# Varying a minibinder against an AlpA family phage regulatory protein

The target is an AlpA family phage regulatory protein from Bradyrhizobium.

Target sequence: MSEDQEDVREMITAEQVLALIPVSRTTLFRMERDGVFPRGEAISPHRKLWFKDEVMAWQRDLRDPKSALAQAMRARNTKGRPRSLPRPVKVAG

Starting minibinder: GLREVFESFLEEVGNMKYKSIEEKKRKVDKAPMRFFLNYDKAADEAERAGVSAEELREAHRVKYDFVSFVLDNVETLSNKELVEELRKIVKRLQ

The predicted pose of the binder on its target:
């Protein structure tokens, strides 16, 4: 993750994530739980946001067929058995 | 409120009709989207009504377990079996 001069990282809602990544809300839930999508940050007991830069980095890694992410997604999608990735940048609280 | 959101989804699962496992999976994929929206609205209302942060955190854990159970078991459990187990999860709500 590149360090920004402004020190503030944009955070987005699940709805905004789905606008960037056109999957179902259920798929977003499944990907986050399975460790193949950035975990959201709990900003209250019932509200979660994601760092936009992590979502965008996720997209870049998915396009690289040699990344651990791309390999895990292929295994998950073709065999129907999820594979664990190393923990993402953040753990959901 | 929050309990009604979970109970409404339980009713949908119990009444679900499908001709194949693939159709069931499609219906489950679509149904949780409305559930997520309804849950968020009910949680906001509960917070405004003074429900404690602790209760809201527990409700969120219940939501996570509830959705996880559906996704993990929709292919192998009957509607009746799903409802039976999901009801146990919902009982954790305050």
């Amino acid at each position: 993750m590149s360090e920004d001069q402004e020190d503030v990282r944009e955070m987005i809602t699940a709805e905004q994530v789905l606008a960037l990544i056109p999957v179902s809300r259920t798929t977003l839930f499944r990907m986050e739980r399975d460790g193949v999508f950035p975990r959201g940050e709990a900003i209250s007991p019932h509200r979660k946001l994601w760092f936009k830069d992590e979502v965008m980095a996720w997209q870049r890694d998915l396009r690289d067929p040699k990344s651990a992410l791309a390999q895990a997604m292929r295994a998950r999608n073709t065999k129907g058995r999820p594979r664990s990735l190393p923990r993402p940048v953040k753990v959901a609280g | 409120g929050l309990r009604e959101v979970f109970e409404s989804f339980l009713e949908e699962v119990g009444n679900m009709k499908y001709k194949s496992i693939e159709e069931k999976k499609r219906k489950v994929d679509k149904a949780p989207m409305r559930f997520f929206l309804n849950y968020d609205k009910a949680a906001d209302e509960a917070e405004r009504a003074g429900v404690s942060a602790e209760e809201l955190r527990e409700a969120h854990r219940v939501k996570y377990d509830f959705v996880s159970f559906v996704l993990d078991n929709v292919e192998t459990l009957s509607n009746k079996e799903l409802v039976e187990e999901l009801r146990k999860i919902v009982k954790r709500l305050q």

All structures and binding outcomes described here are computed predictions, not measurements.

## P32L

The first candidate carries P32L in binder helix 2 and ranks better than the start. Proline and leucine both only graze target T26, so the contacts do not explain the gain. Proline tends to disrupt helices, and leucine may steady this one. The candidate becomes the running best.

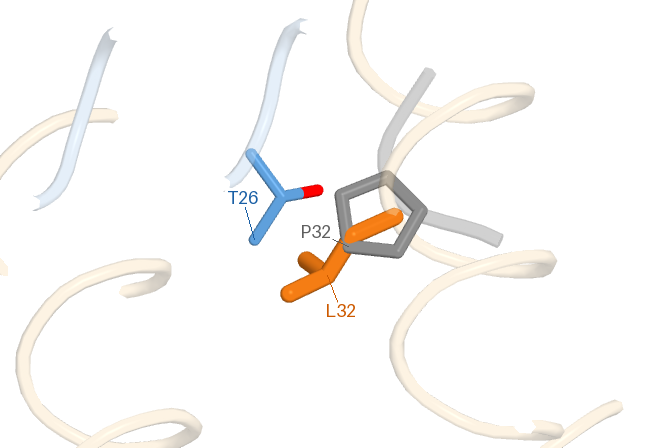
P32L near target T26, with the old side chain gray, the new one orange and the target blue. These views use one predicted model apiece and draw its polar contacts as dashes; the description keeps to bonds found in a majority of the models.

## D29S and H60T

Pairing D29S in helix 2 with H60T in helix 3 sends computed binding far down. In the running best, binder D29 rests against target T26 and hydrogen-bonds to it, while binder H60 lies against target H46. The candidate cannot be placed reliably on the target, and neither change can be blamed from this result alone.

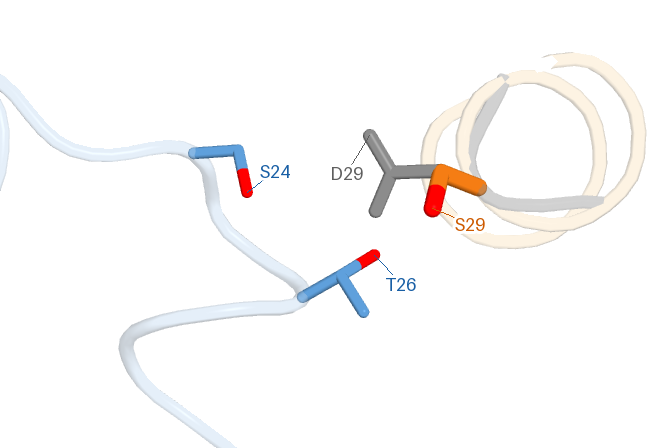
D29S near target S24 and T26, with the candidate overlaid on the earlier pose.

## E47Q

With E47Q in helix 2, predicted affinity decreases. Glutamate and glutamine both sit against target H46. As they are similar in size, the likely cost is the lost negative charge, which would complement nearby target R47.

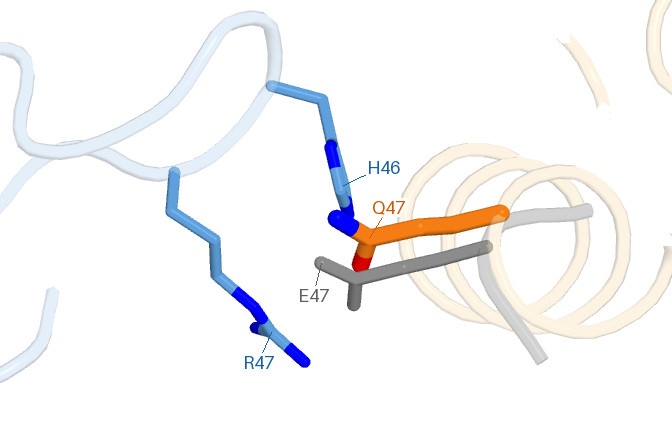
E47Q beside target H46 and R47.

## F36W and L71A

A candidate combining F36W in helix 2 and L71A in helix 3 ranks far worse. Tryptophan keeps phenylalanine's contacts with target R25 and F29. Binder L71 spans target T26, F29 and R30, whereas the short alanine reaches only R30. The binder also shifts. Either the bulkier ring or the lost leucine packing could be responsible.

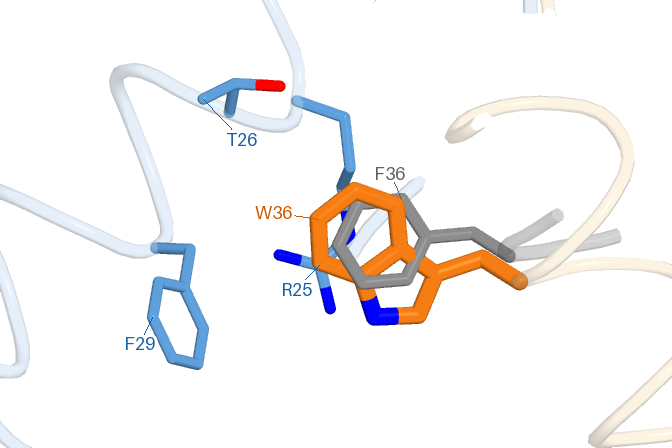
F36W with target R25, T26 and F29.

## E47K

The predicted effect of E47K is strongly negative. Lysine still touches target H46, but binder A43, D44 and H60 all lose their contacts with that histidine. Reversing the charge costs more than removing it, consistent with repulsion from target R47.

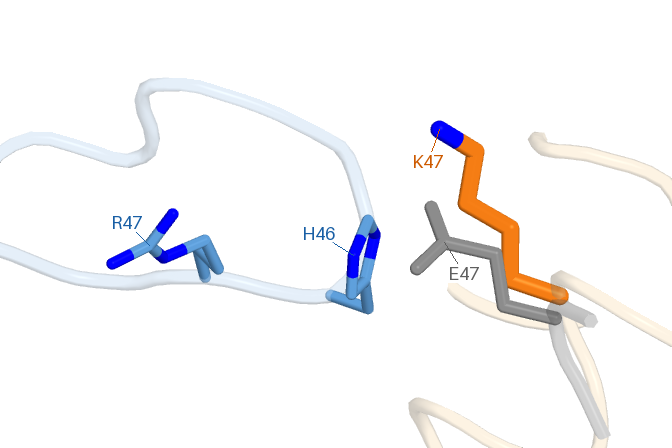
E47K beside target H46 and R47.

## D29S and H60F

With D29S and H60F together, the binder is predicted to bind much more weakly. No dependable pose shows what becomes of the contacts with target T26 and H46. Both candidates containing D29S fare badly, which casts suspicion on the shorter, uncharged serine, though each also alters binder position 60.

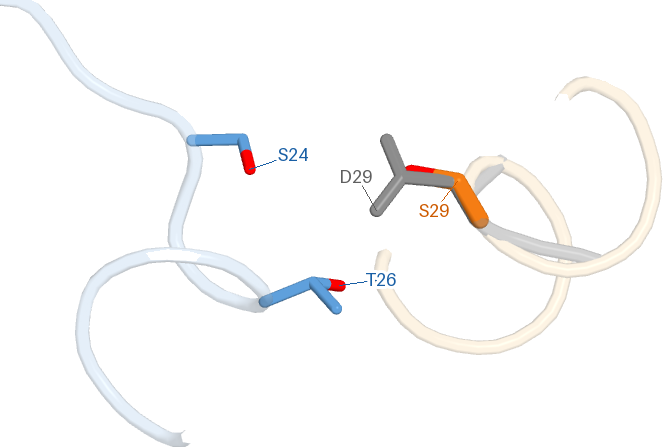
D29S near target S24 and T26, with this candidate superimposed on the earlier pose.

## S68N

S68N, in helix 3, lowers predicted affinity sharply. Serine nestles against target R33 and hydrogen-bonds to it. Asparagine retains hydrogen bonding but leans on target F29 instead, and binder Y64 loses its contact with target R33. A small side chain here may leave the arginine room to settle against the helix.

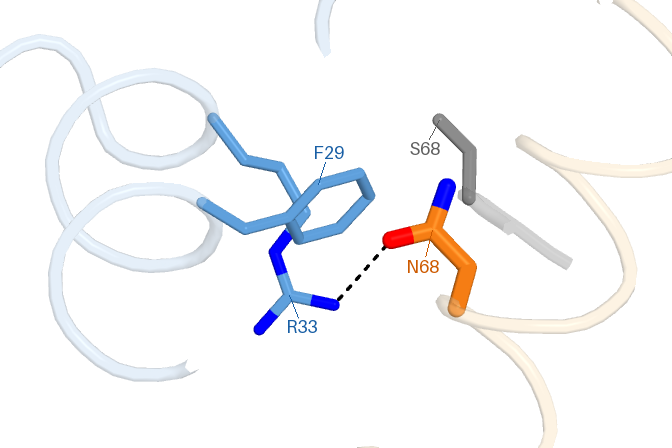
S68N with target F29 and R33.

## A43Y

The candidate with A43Y in helix 2 ranks far below the running best. Alanine's methyl group fits against target H46, while the tyrosine version has no trustworthy placement. The large ring probably does not fit where the two proteins come so close.

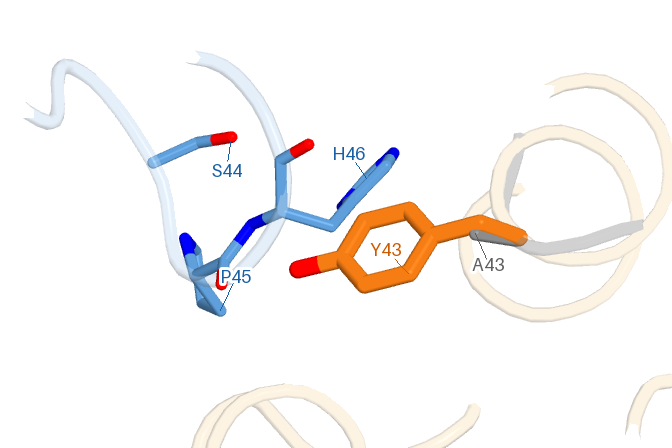
A43Y near target S44, P45 and H46, overlaid on the earlier pose.

## F36L and H60D

Computed binding goes down when F36L accompanies H60D. Leucine keeps contact with target R25 but loses target F29. At binder position 60, histidine's packing against target H46 gives way to an aspartate that only brushes target P45 and H46. The binder shifts, and either loss of packing could contribute.

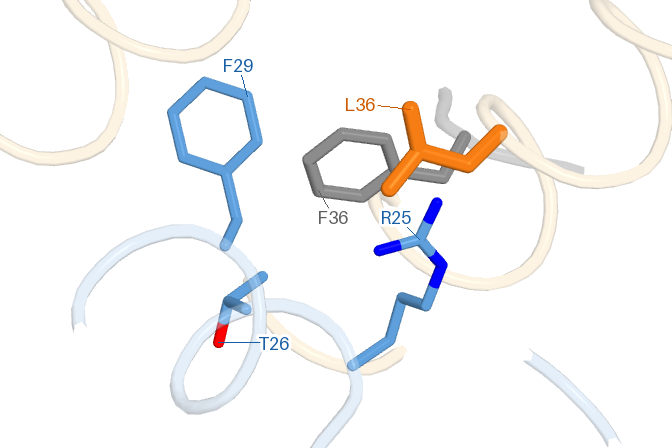
F36L with target R25, T26 and F29.

## F36Y

F36Y alone has a strongly negative predicted effect. Tyrosine adds only a hydroxyl, yet the binder moves and the ring loses target F29 while keeping target R25. The site may lack the room or a hydrogen-bond partner for that polar group.

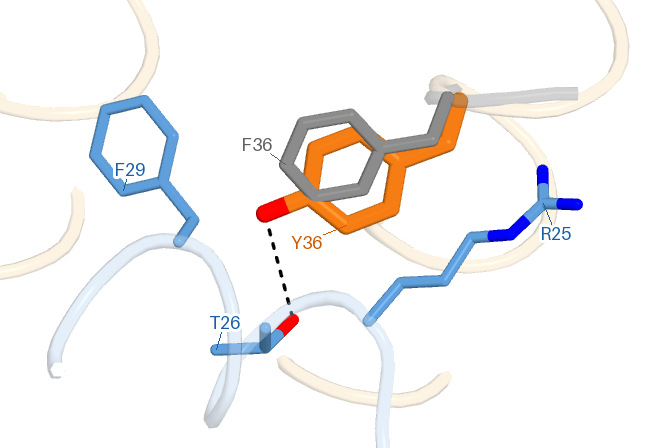
F36Y with target R25, T26 and F29.

## F36E

Predicted affinity decreases steeply with F36E. Glutamate could in principle pair with target R25, but no reliable bound arrangement emerges. A charge seems a poor substitute for a flat, nonpolar ring that covers both that arginine and target F29.

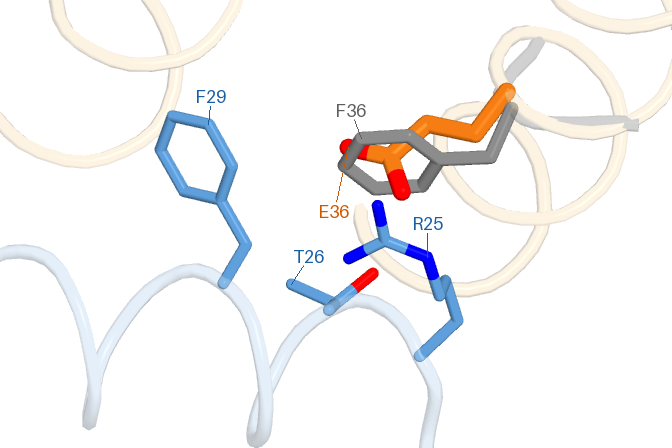
F36E near target R25, T26 and F29, superimposed on the earlier pose.

## F36L and E85K

Combining F36L with E85K in helix 4 gives a candidate that ranks worse. Leucine again keeps target R25 and loses target F29, and a new salt bridge from binder D40 to target R25 does not rescue the design. Binder position 85 has no lasting target contact before or after, so F36L is the likelier cause, though it is not isolated.

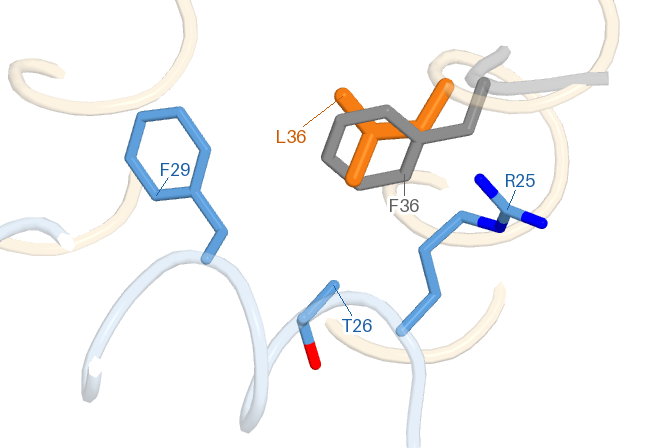
F36L in this candidate, beside target R25, T26 and F29.

## L56S

With L56S in helix 3, computed binding drops a long way. Serine, like leucine, touches target P45, but binder H60, one turn along the helix, loses contact with target H46. The larger, hydrophobic leucine may support the helix where it meets this target loop.

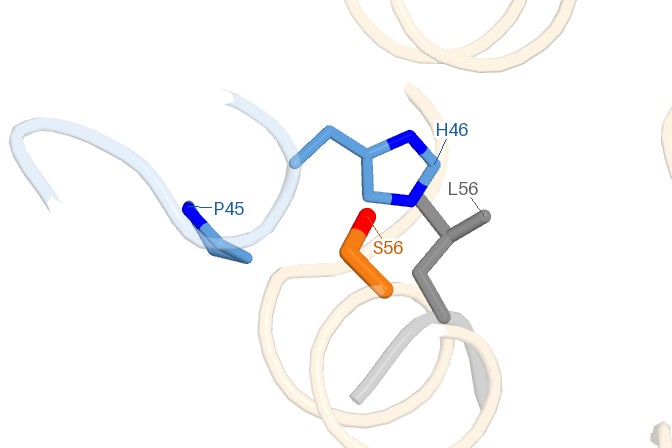
L56S near target P45 and H46.

## H60T

On its own, H60T increases predicted affinity. Histidine's packing against target H46 is replaced by a hydrogen bond from threonine to the backbone of target P45. The binder shifts, and its S68 loses a hydrogen bond to target R33, apparently an affordable cost for anchoring the loop.

H60T joins P32L in the running best. This result also points to D29S as the harmful member of their earlier pairing.

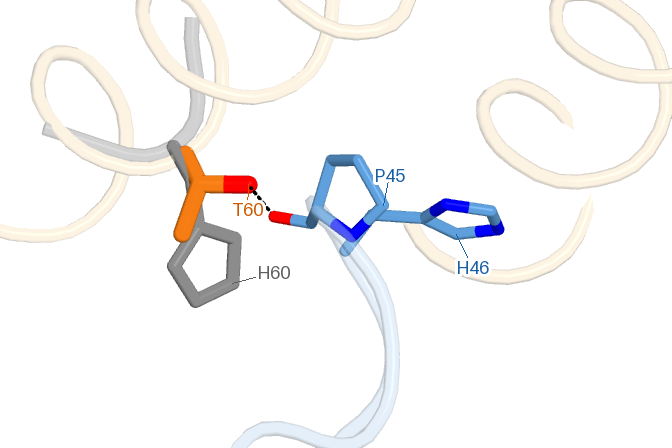
H60T beside target P45 and H46.

## M33D and D44N

The candidate adding M33D and D44N, both in helix 2, is predicted to bind more tightly. Binder M33 only skims target S24 and T26, whereas aspartate hydrogen-bonds to both the side chain and backbone of T26. That threonine lies near the start of a target helix, where exposed backbone NH groups often favor an acidic partner.

Binder N44 keeps the hydrogen bond to target H46 but gives up the salt bridge to target R47. Elsewhere, binder S68 regains its hydrogen bond to target R33. The new bonds offer a plausible explanation, but neither change is tested alone. Both enter the running best.

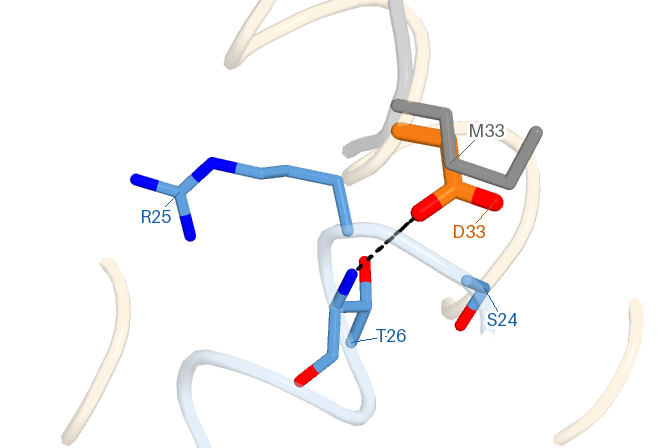
M33D with target S24, R25 and T26.

## A43R and D72M

Together, A43R in helix 2 and D72M in helix 3 rank far worse than the running best. The candidate has no reliable pose. Arginine may crowd target H46 where alanine fits, as suspected for tyrosine, and methionine cannot form aspartate's salt bridge with target R33. Their contributions cannot be separated.

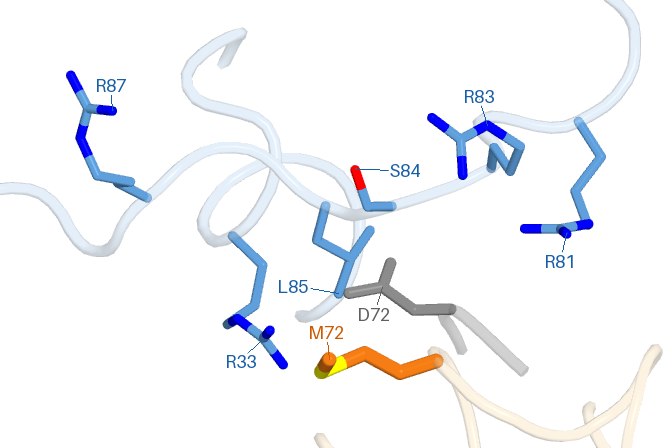
D72M overlaid on the earlier pose, with target residues including R33, R81 and R83.

## V67Y

V67Y, in helix 3, is predicted to weaken binding greatly. Valine rests on target F29. Tyrosine keeps that contact and adds packing and a hydrogen bond to target T26, but binder D29 and F36 both lose their packing against that threonine. The large ring appears to gain its contacts by displacing more useful ones.

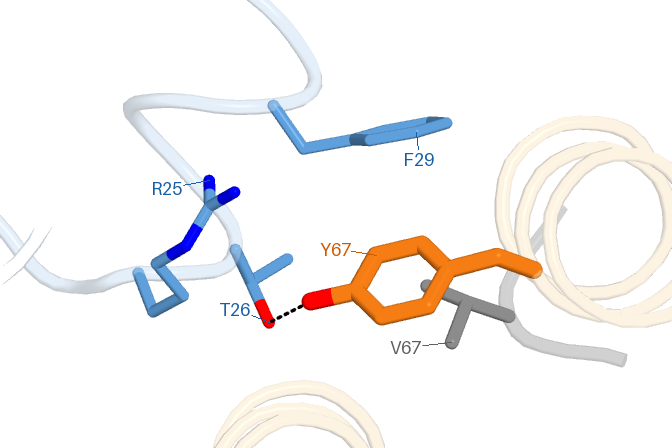
V67Y with target R25, T26 and F29.

## The resulting design and the target's preferences

The overall best carries P32L, M33D, D44N and H60T. It ranks far better than the start, and its interface is predicted with confidence.

Final sequence: GLREVFESFLEEVGNMKYKSIEEKKRKVDKALDRFFLNYDKAANEAERAGVSAEELREATRVKYDFVSFVLDNVETLSNKELVEELRKIVKRLQ

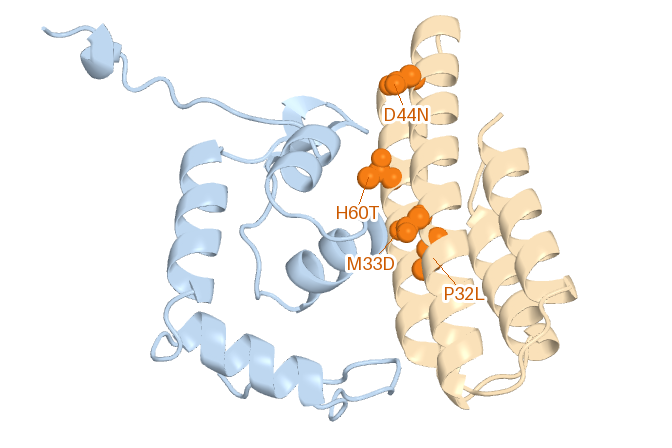
The final complex, with the target pale blue, the binder pale orange and the side chains that differ from the start as orange spheres.

The predictions favor a nonpolar patch around target F29, formed by binder F36, Y64, V67 and L71. Phenylalanine suits position 36, as every candidate replacing it ranks lower, and compact valine is preferred to tyrosine at 67.

Around that patch, they favor short polar and acidic side chains. Binder D29 and D33 engage target T26, with D29 also pairing with target R30 and helix-friendly L32 alongside. Binder S68 and D72 hold target R33.

At the target loop containing P45 and H46, the favored binder has a small A43, a hydrophobic L56 and a hydrogen-bonding T60. Its N44 bonds to target H46, and its acidic E47 pairs with target R47.

The predictions argue against extra bulk at binder positions 43, 67 and 68, polar groups at 36, serine at 56 and probably at 29, and removing or reversing the charge at 47.